Side-chain replacements in a minibinder against a 4,5-dioxygenase

The target is a 4,5-dioxygenase from Gammaproteobacteria, possibly a single domain of it, with this sequence: MTFPKNIHENYHAHIYFDQPSAGVAKQLRQQVIEQFSLPVGNFNEKLVGPHLMWSFSITFTSSDFEALIAWLENHRQSFSVLVHALTGDDLKDHTDFAYWLGTPVELNLSGL

The starting design is a helical minibinder of 65 residues: QLTEAEVAGLSRAERARRYRERFLEFFRQWRERMAANPGLSPAEQRRALQRMMAPFEPYFDLLYP

Folding the sequences together gives this model.
């Protein structure tokens, strides 16, 4: 397992949850909003994009990387987190430039 | 915002890329404005961020693959 490396300019983080964990996931999403001035996406109680679990996202940059990743490691509990680059190449961003905190979640790469 | 003429004929993937590029540029500009206004409280900064994001709300599913 490769720890995320800060070698790109822009990133997403995706936090994955399901119906039993949704209440806790919503609290985590609110904590991110309060701790960081970063764009936080919808609380998706549905499958969106390549994601095969429910999720919400965070948009961040290289300047945020170390603080956000460390914070997520300390607060995500058992939630899986995908951290990937935003380079303009969606397939590479979700494969070569993708890193996991916790257990990886399967992605549907066919539309990338 | 991208216009109808700017997105005409683009695939879904191309539209998503263009909207993400525009969103990231606006986020960068917002961050520069916050740095230039250090007297703003964290709550004021978050409200300004939400105002920056509002025009992109119809496109959020395209922005966050």
């Amino acid at each position: 397992m490769t720890f995320p490396k800060n070698i790109h300019e822009n990133y997403h983080a995706h936090i994955y949850f399901d119906q039993p964990s949704a209440g806790v996931a919503k609290q985590l999403r609110q904590q991110v909003i309060e701790q960081f001035s970063l764009p936080v996406g919808n609380f998706n109680e549905k499958l969106v994009g390549p994601h095969l679990m429910w999720s919400f996202s965070i948009t961040f940059t290289s300047s945020d990387f170390e603080a956000l990743i460390a914070w997520l490691e300390n607060h995500r509990q058992s939630f899986s987190v995908l951290v990937h680059a935003l380079t303009g190449d969606d397939l590479k961003d979700h494969t070569d430039f993708a890193y996991w905190l916790g257990t990886p979640v399967e992605l549907n790469l066919s539309g990338l | 915002q991208l216009t109808e003429a700017e997105v005409a004929g683009l695939s879904r993937a191309e539209r998503a890329r263009r909207y993400r590029e525009r969103f990231l540029e606006f986020f960068r500009q917002w961050r520069e404005r916050m740095a230039a206004n250090p007297g703003l409280s964290p709550a004021e900064q978050r409200r300004a961020l939400q105002r920056m994001m509002a025009p992109f709300e119809p496109y959020f599913d395209l922005l966050y693959p």

The site spans target strands and the loops and helices around them. It includes a largely nonpolar patch at Leu38 and Pro39, the acidic Asp64 and Asp90, and a cluster of His12, His14, His51, His84 and His94. The binder meets it with its second and third helices and its C-terminal loop. All structures and binding changes here are computed, not measured in a lab. Each candidate is compared with the parent sequence, the best design up to that point.

Tyr64, in the binder's terminal loop, rests against target His12, Gly41 and Ser57. Does Y64F raise predicted binding? It doesn't; binding is about flat, and the parent sequence stays. Phe64 touches the same residues, which suggests that the tyrosine hydroxyl adds little here.

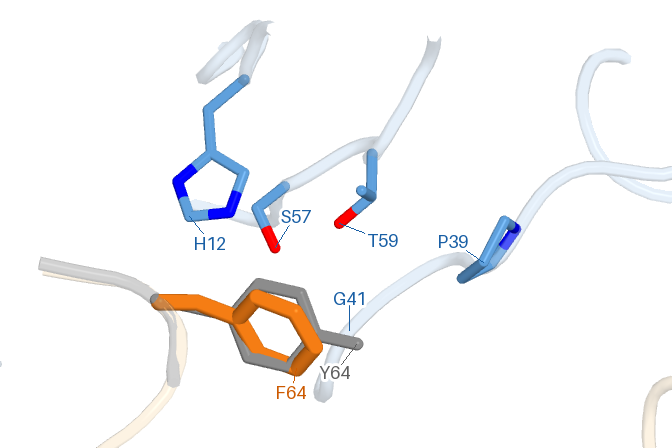
Y64F beside target His12, Gly41 and Ser57, with the old side chain gray, the new one orange and target residues blue. The close-ups each come from a single predicted structure, whose polar contacts are dashed; only those that persist from model to model count as bonds in the text.

Phe60, in the same loop, lies against target Asn42. Can F60A be made without losing binding? Yes, binding is predicted to improve, and this candidate becomes the parent sequence. Ala60 hardly reaches Asn42, but binder Glu57 now hydrogen-bonds to it, while binder Phe27 loses contact with target Thr61. Removing the ring may let the asparagine's amide find a more suitable, polar partner.

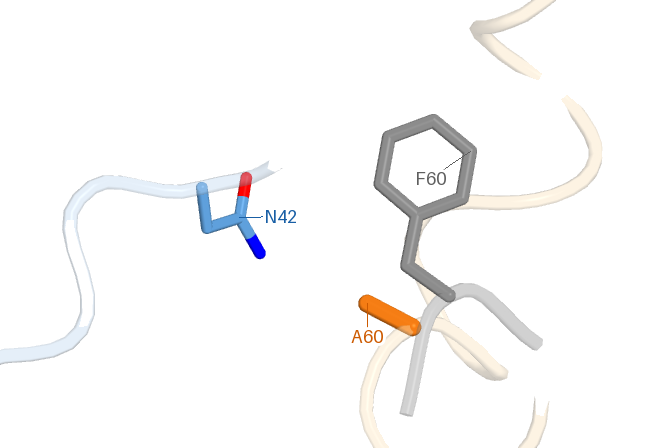
F60A beside target Asn42.

On the second helix, Leu24 touches target Asn10 and Leu86, while Arg31 hydrogen-bonds to target Thr61 and forms a salt bridge with Asp64. What happens to affinity when L24F and R31M are introduced together? Predicted affinity falls sharply, and neither is kept. Phe24 adds contact with target Thr59, but Met31 merely leans on Thr61, and binder Glu57 loses its bond to target Asn42. The missing polar bonds are a plausible cause, though the bulkier ring could share the blame.

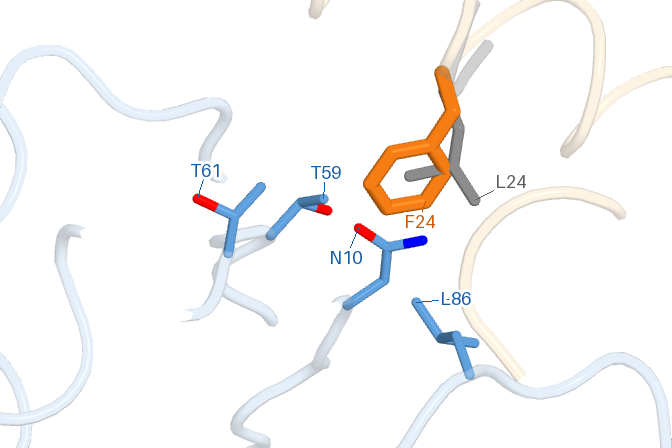
L24F among target Asn10, Thr59, Thr61 and Leu86.

Arg46, on the third helix, touches target Ile33, and Leu63, in the terminal loop, only grazes target His12. Is binding up, down or flat after R46Y with L63F? Far down, by prediction, so the parent sequence stands. Tyr46 still touches Ile33, Phe63 still grazes His12, and binder Phe27 regains target Thr61. These contacts do not explain the drop, and neither replacement can be singled out.

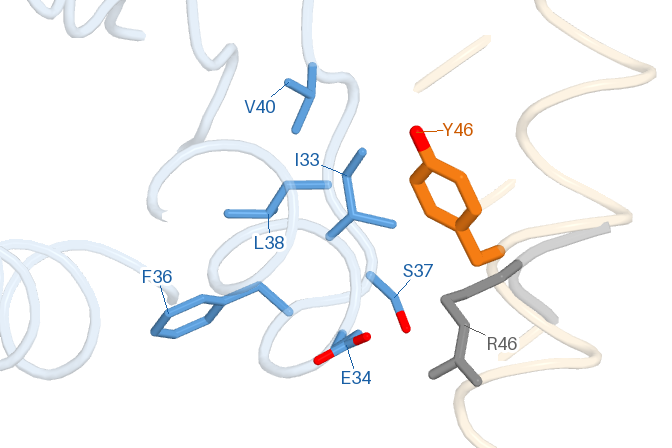
R46Y near target Ile33, Glu34, Ser37 and Leu38.

In the parent sequence, loop residue Asp61 forms a salt bridge with target Lys46. Would the D61N candidate bind more weakly or more strongly? Probably neither; the two are predicted to be roughly equal, and Asp61 stays. Neutral Asn61 gives up the bridge and only brushes target Val48, so this charge pair seems to contribute little.

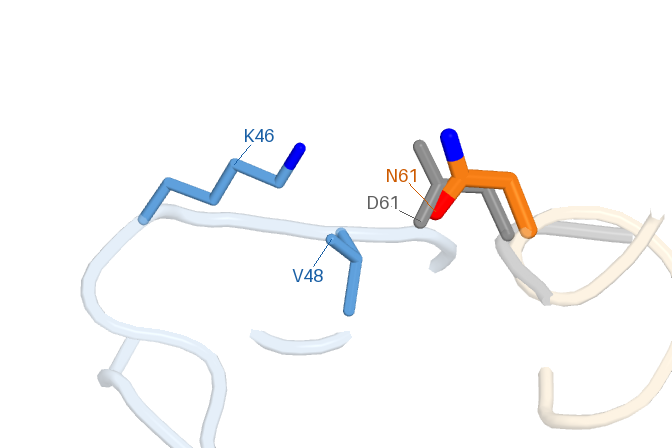
D61N beside target Lys46 and Val48.

Leu49, on the third helix, sits against target Leu38 and Pro39. Does L49K reduce the binder's affinity? Yes, predicted affinity drops steeply, and Leu49 is retained. The candidate cannot be placed reliably on the target, so its contacts are unknown. A likely reason is the cost of pulling a charged amine out of water and onto a nonpolar patch.

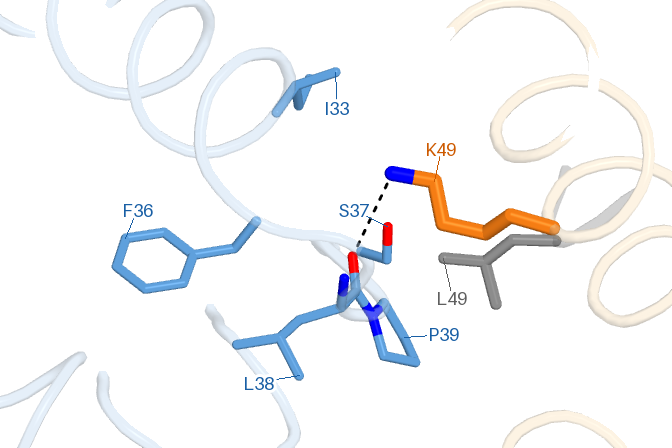
L49K near target Ile33, Ser37, Leu38 and Pro39.

Phe23, on the second helix, touches target Pro39 and Thr59, and Met53, on the third, also meets Pro39. Does combining F23L with M53F raise binding? It doesn't; it greatly lowers predicted binding, and both are discarded. No trustworthy bound arrangement emerges. Shrinking one side chain while stiffening and enlarging the other may spoil the fit around the proline, although their separate effects are unknown.

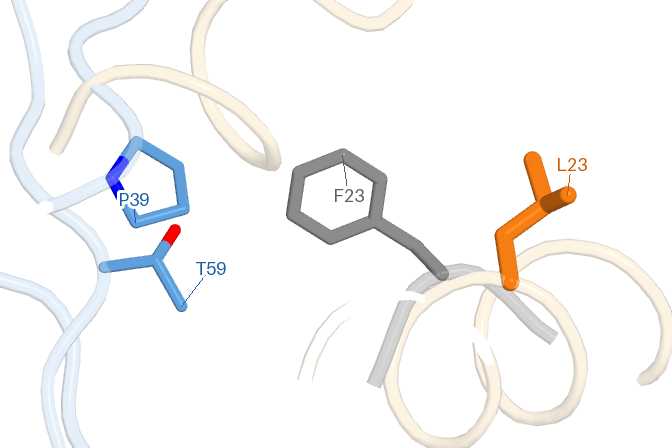
F23L beside target Pro39 and Thr59, with the candidate laid onto the earlier design's pose.

The binder's last residue, Pro65, touches target Pro50 and His94, and its backbone hydrogen-bonds to His14, His84 and His94. Can P65Q be made without sacrificing binding? Yes, binding is expected to improve, and Gln65 enters the parent sequence. Its backbone bonds to target His12 instead, and it lies against Gly49 and Pro50. Binder Arg20 gains contact with target Leu86, while binder Tyr64 leaves target His12 and Ser57. Without proline's constraining ring, the chain end may settle more comfortably.

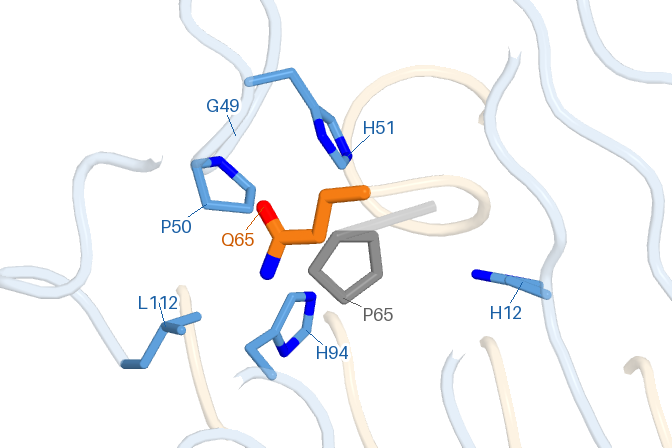
P65Q among target His12, Gly49, Pro50 and His94.

Binder Arg31 still holds target Thr61 by a hydrogen bond and Asp64 by a salt bridge. What happens to affinity with R31F alone? Computed affinity falls, and Arg31 stays. Phe31 makes only glancing contact with target Ser63 and Asp64. A ring with no charge or hydrogen-bond donor appears poorly suited to this polar, acidic spot.

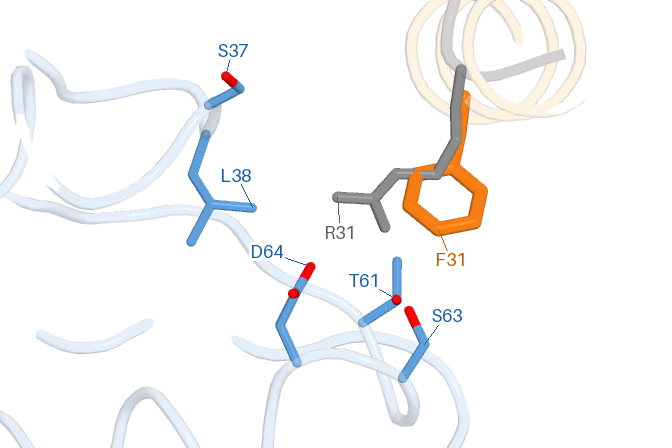
R31F near target Thr61, Ser63 and Asp64.

Phe27, on the second helix, rests on target Pro39. Up, down or flat: where does binding go after F27I? Predicted binding goes far down, and the replacement is dropped. Ile27 still touches Pro39, and binder Arg46 gains target Glu34. However, binder Arg20, Asp61 and Gln65 lose target Leu86, Lys46 and Gly49, respectively. A branched side chain may fit the proline less well than a flat ring does, with effects that spread across the interface.

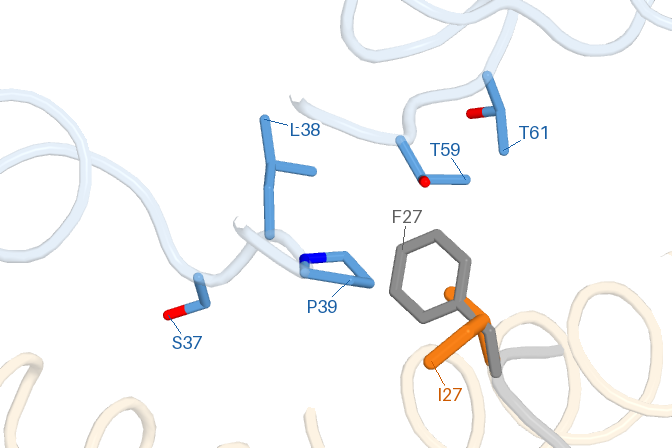
F27I near target Leu38, Pro39, Thr59 and Thr61.

Arg18, on the second helix, has no lasting target contact, and binder Tyr64 now touches only target Gly41. Would a candidate with R18Y and Y64N bind more weakly or more strongly than the parent sequence? More strongly, by prediction, and both replacements are carried forward. Tyr18 also lacks a steady partner, whereas Asn64 touches target Val48 and bonds through its backbone to His51. The backbone of binder Gln65 trades target His12 for His14, His84 and His94. Gln65 also leaves target Gly49, and binder Leu49 leaves target Ser37. The rearranged tail could explain the gain, but neither replacement is tested alone.

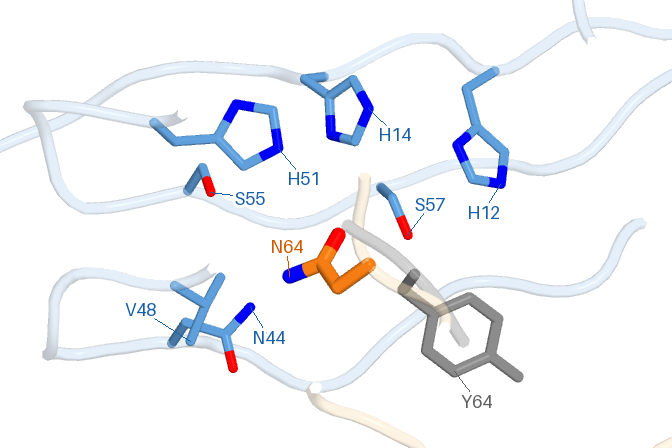
Y64N among target His12, His14, Val48 and His51.

Binder Asp61 remains paired with target Lys46. Does D61P reduce affinity? No, it leaves modelled affinity about as it is, and the parent sequence is unchanged. Pro61 makes no persistent target contact. As with asparagine at this position, the salt bridge appears dispensable, and the loop seems to tolerate a more restricted backbone here.

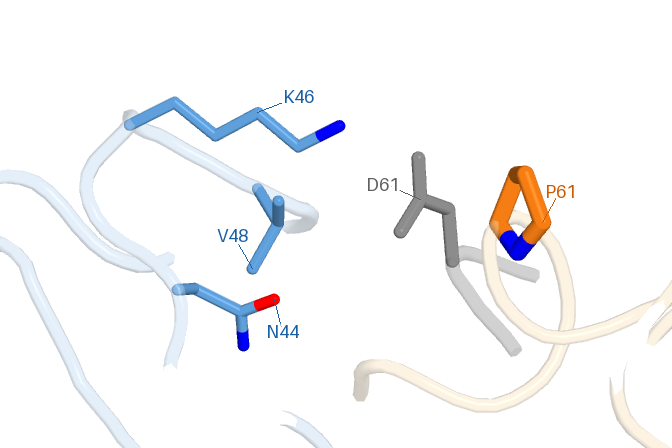
D61P near target Asn44, Lys46 and Val48.

Binder Arg31 bonds to target Thr61 and Asp64, while binder Leu49 covers target Leu38 and Pro39. Do R31T and L49Y together raise binding? They don't; predicted binding is much lower, and both are left behind. The binder's placement is too uncertain to read contacts from. Threonine cannot form the salt bridge, and tyrosine may crowd the nonpolar patch, so either or both could be responsible.

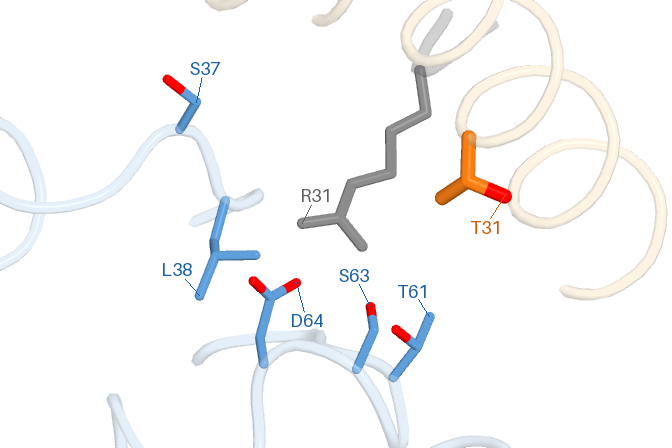
R31T near target Thr61, Ser63 and Asp64.

Trp30, on the second helix, leans on target Ser37. Can W30Q be made without losing binding? Yes, predicted binding holds about steady, though the parent sequence keeps Trp30. Gln30 has no stable target contact, but binder Gln45 now hydrogen-bonds to Ser37. Binder Arg31 moves its hydrogen bond from target Thr61 to Ser63, binder Phe27 gains target Thr59, and binder Gln65 loses target His14. Either the tryptophan contributes little or these adjustments make up for it.

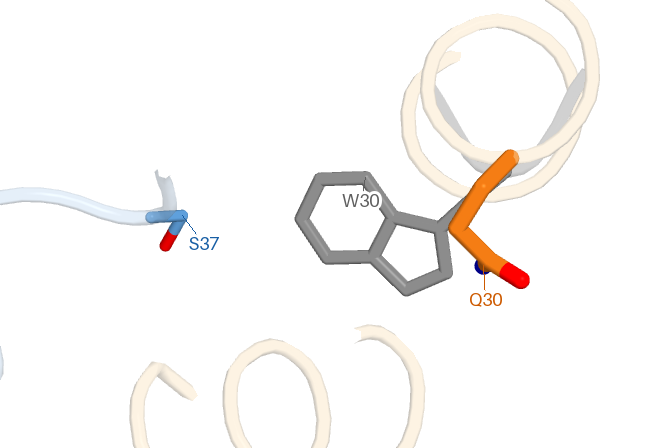
W30Q beside target Ser37.

Binder Gln65 touches target Pro50 and bonds through its backbone to His14, His84 and His94. What happens to affinity when Q65I is introduced? Computed affinity is essentially level, and Gln65 stays. Ile65 preserves those interactions and also rests against His94. Because the hydrogen bonds come from the backbone, quite different side chains can probably serve here.

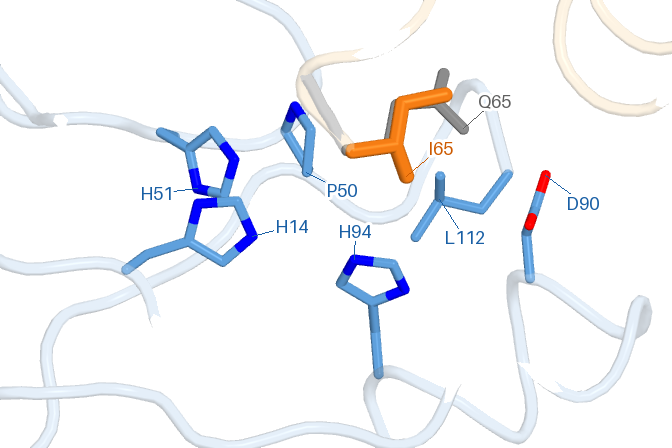
Q65I among target His14, Pro50, His51 and His94.

Arg20, on the second helix, touches target Leu86 and forms a salt bridge with Asp90, while binder Trp30 meets target Ser37. Is binding up, down or flat after R20L with W30Q? Sharply down in the prediction, and the pair is not kept. Leu20 touches target Asn10 and Leu86 but loses the bridge, and Gln30 again has no steady partner. The binder shifts, bringing its Arg12 to target Asp90, its Ala13 to Gly88 and its Arg17 to the backbone of Thr87. Binder Phe23, Leu24 and Arg31 lose target Thr59, Asn10 and Thr61, respectively. Since W30Q alone is about neutral in the same parent sequence, R20L is the likely cause, perhaps because the bridge from Arg20 holds the helix in register.

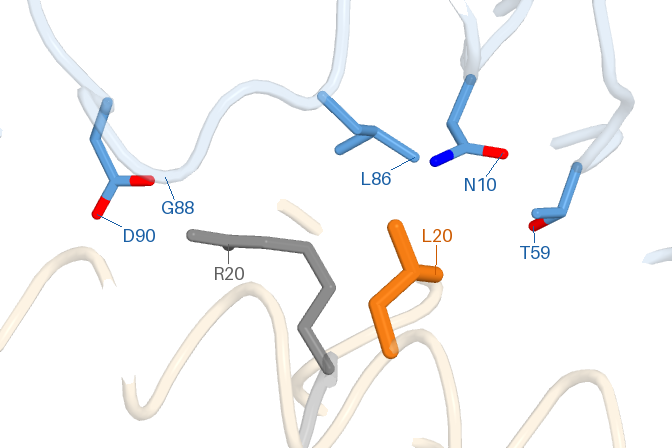
R20L near target Asn10, Leu86, Gly88 and Asp90.

The best design of the series carries R18Y, F60A, Y64N and P65Q, has a confidently modelled interface, and is predicted to bind far better than the start: QLTEAEVAGLSRAERARYYRERFLEFFRQWRERMAANPGLSPAEQRRALQRMMAPFEPYADLLNQ

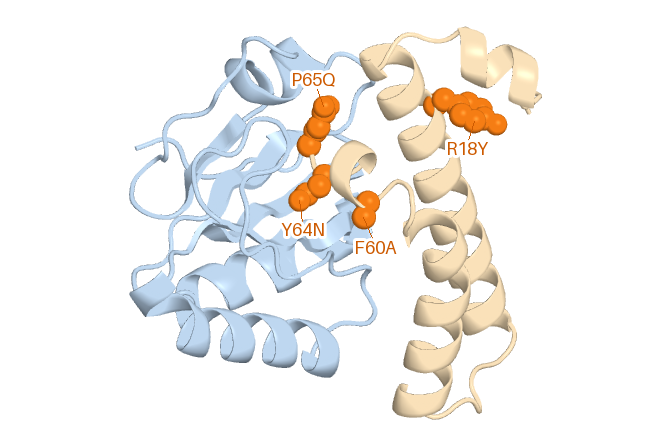
The whole final complex, with the target pale blue, the binder pale orange and side chains that differ from the start as orange spheres.

Against this target, the predictions favor a nonpolar core of binder Phe23, Phe27, Leu49 and Met53 around target Pro39. The clearest preferences are for the aromatic ring over isoleucine at position 27 and for leucine over lysine at 49; positions 23 and 53 are tested only together. They also favor long, positive side chains flanking that core, with binder Arg20 reaching target Asp90 and binder Arg31 reaching target Asp64 and Thr61.

In the binder's tail, they favor small alanine over phenylalanine at 60, glutamine or isoleucine over proline at 65, and a backbone able to reach the target's histidines. Asn64 is supported only in company with Tyr18, while positions 30 and 61 tolerate the single replacements tried. The changes to avoid, by prediction, are putting charge into the core, reshaping its side chains, swapping either flanking arginine for an uncharged residue, and placing aromatic rings at 46 and 63 together.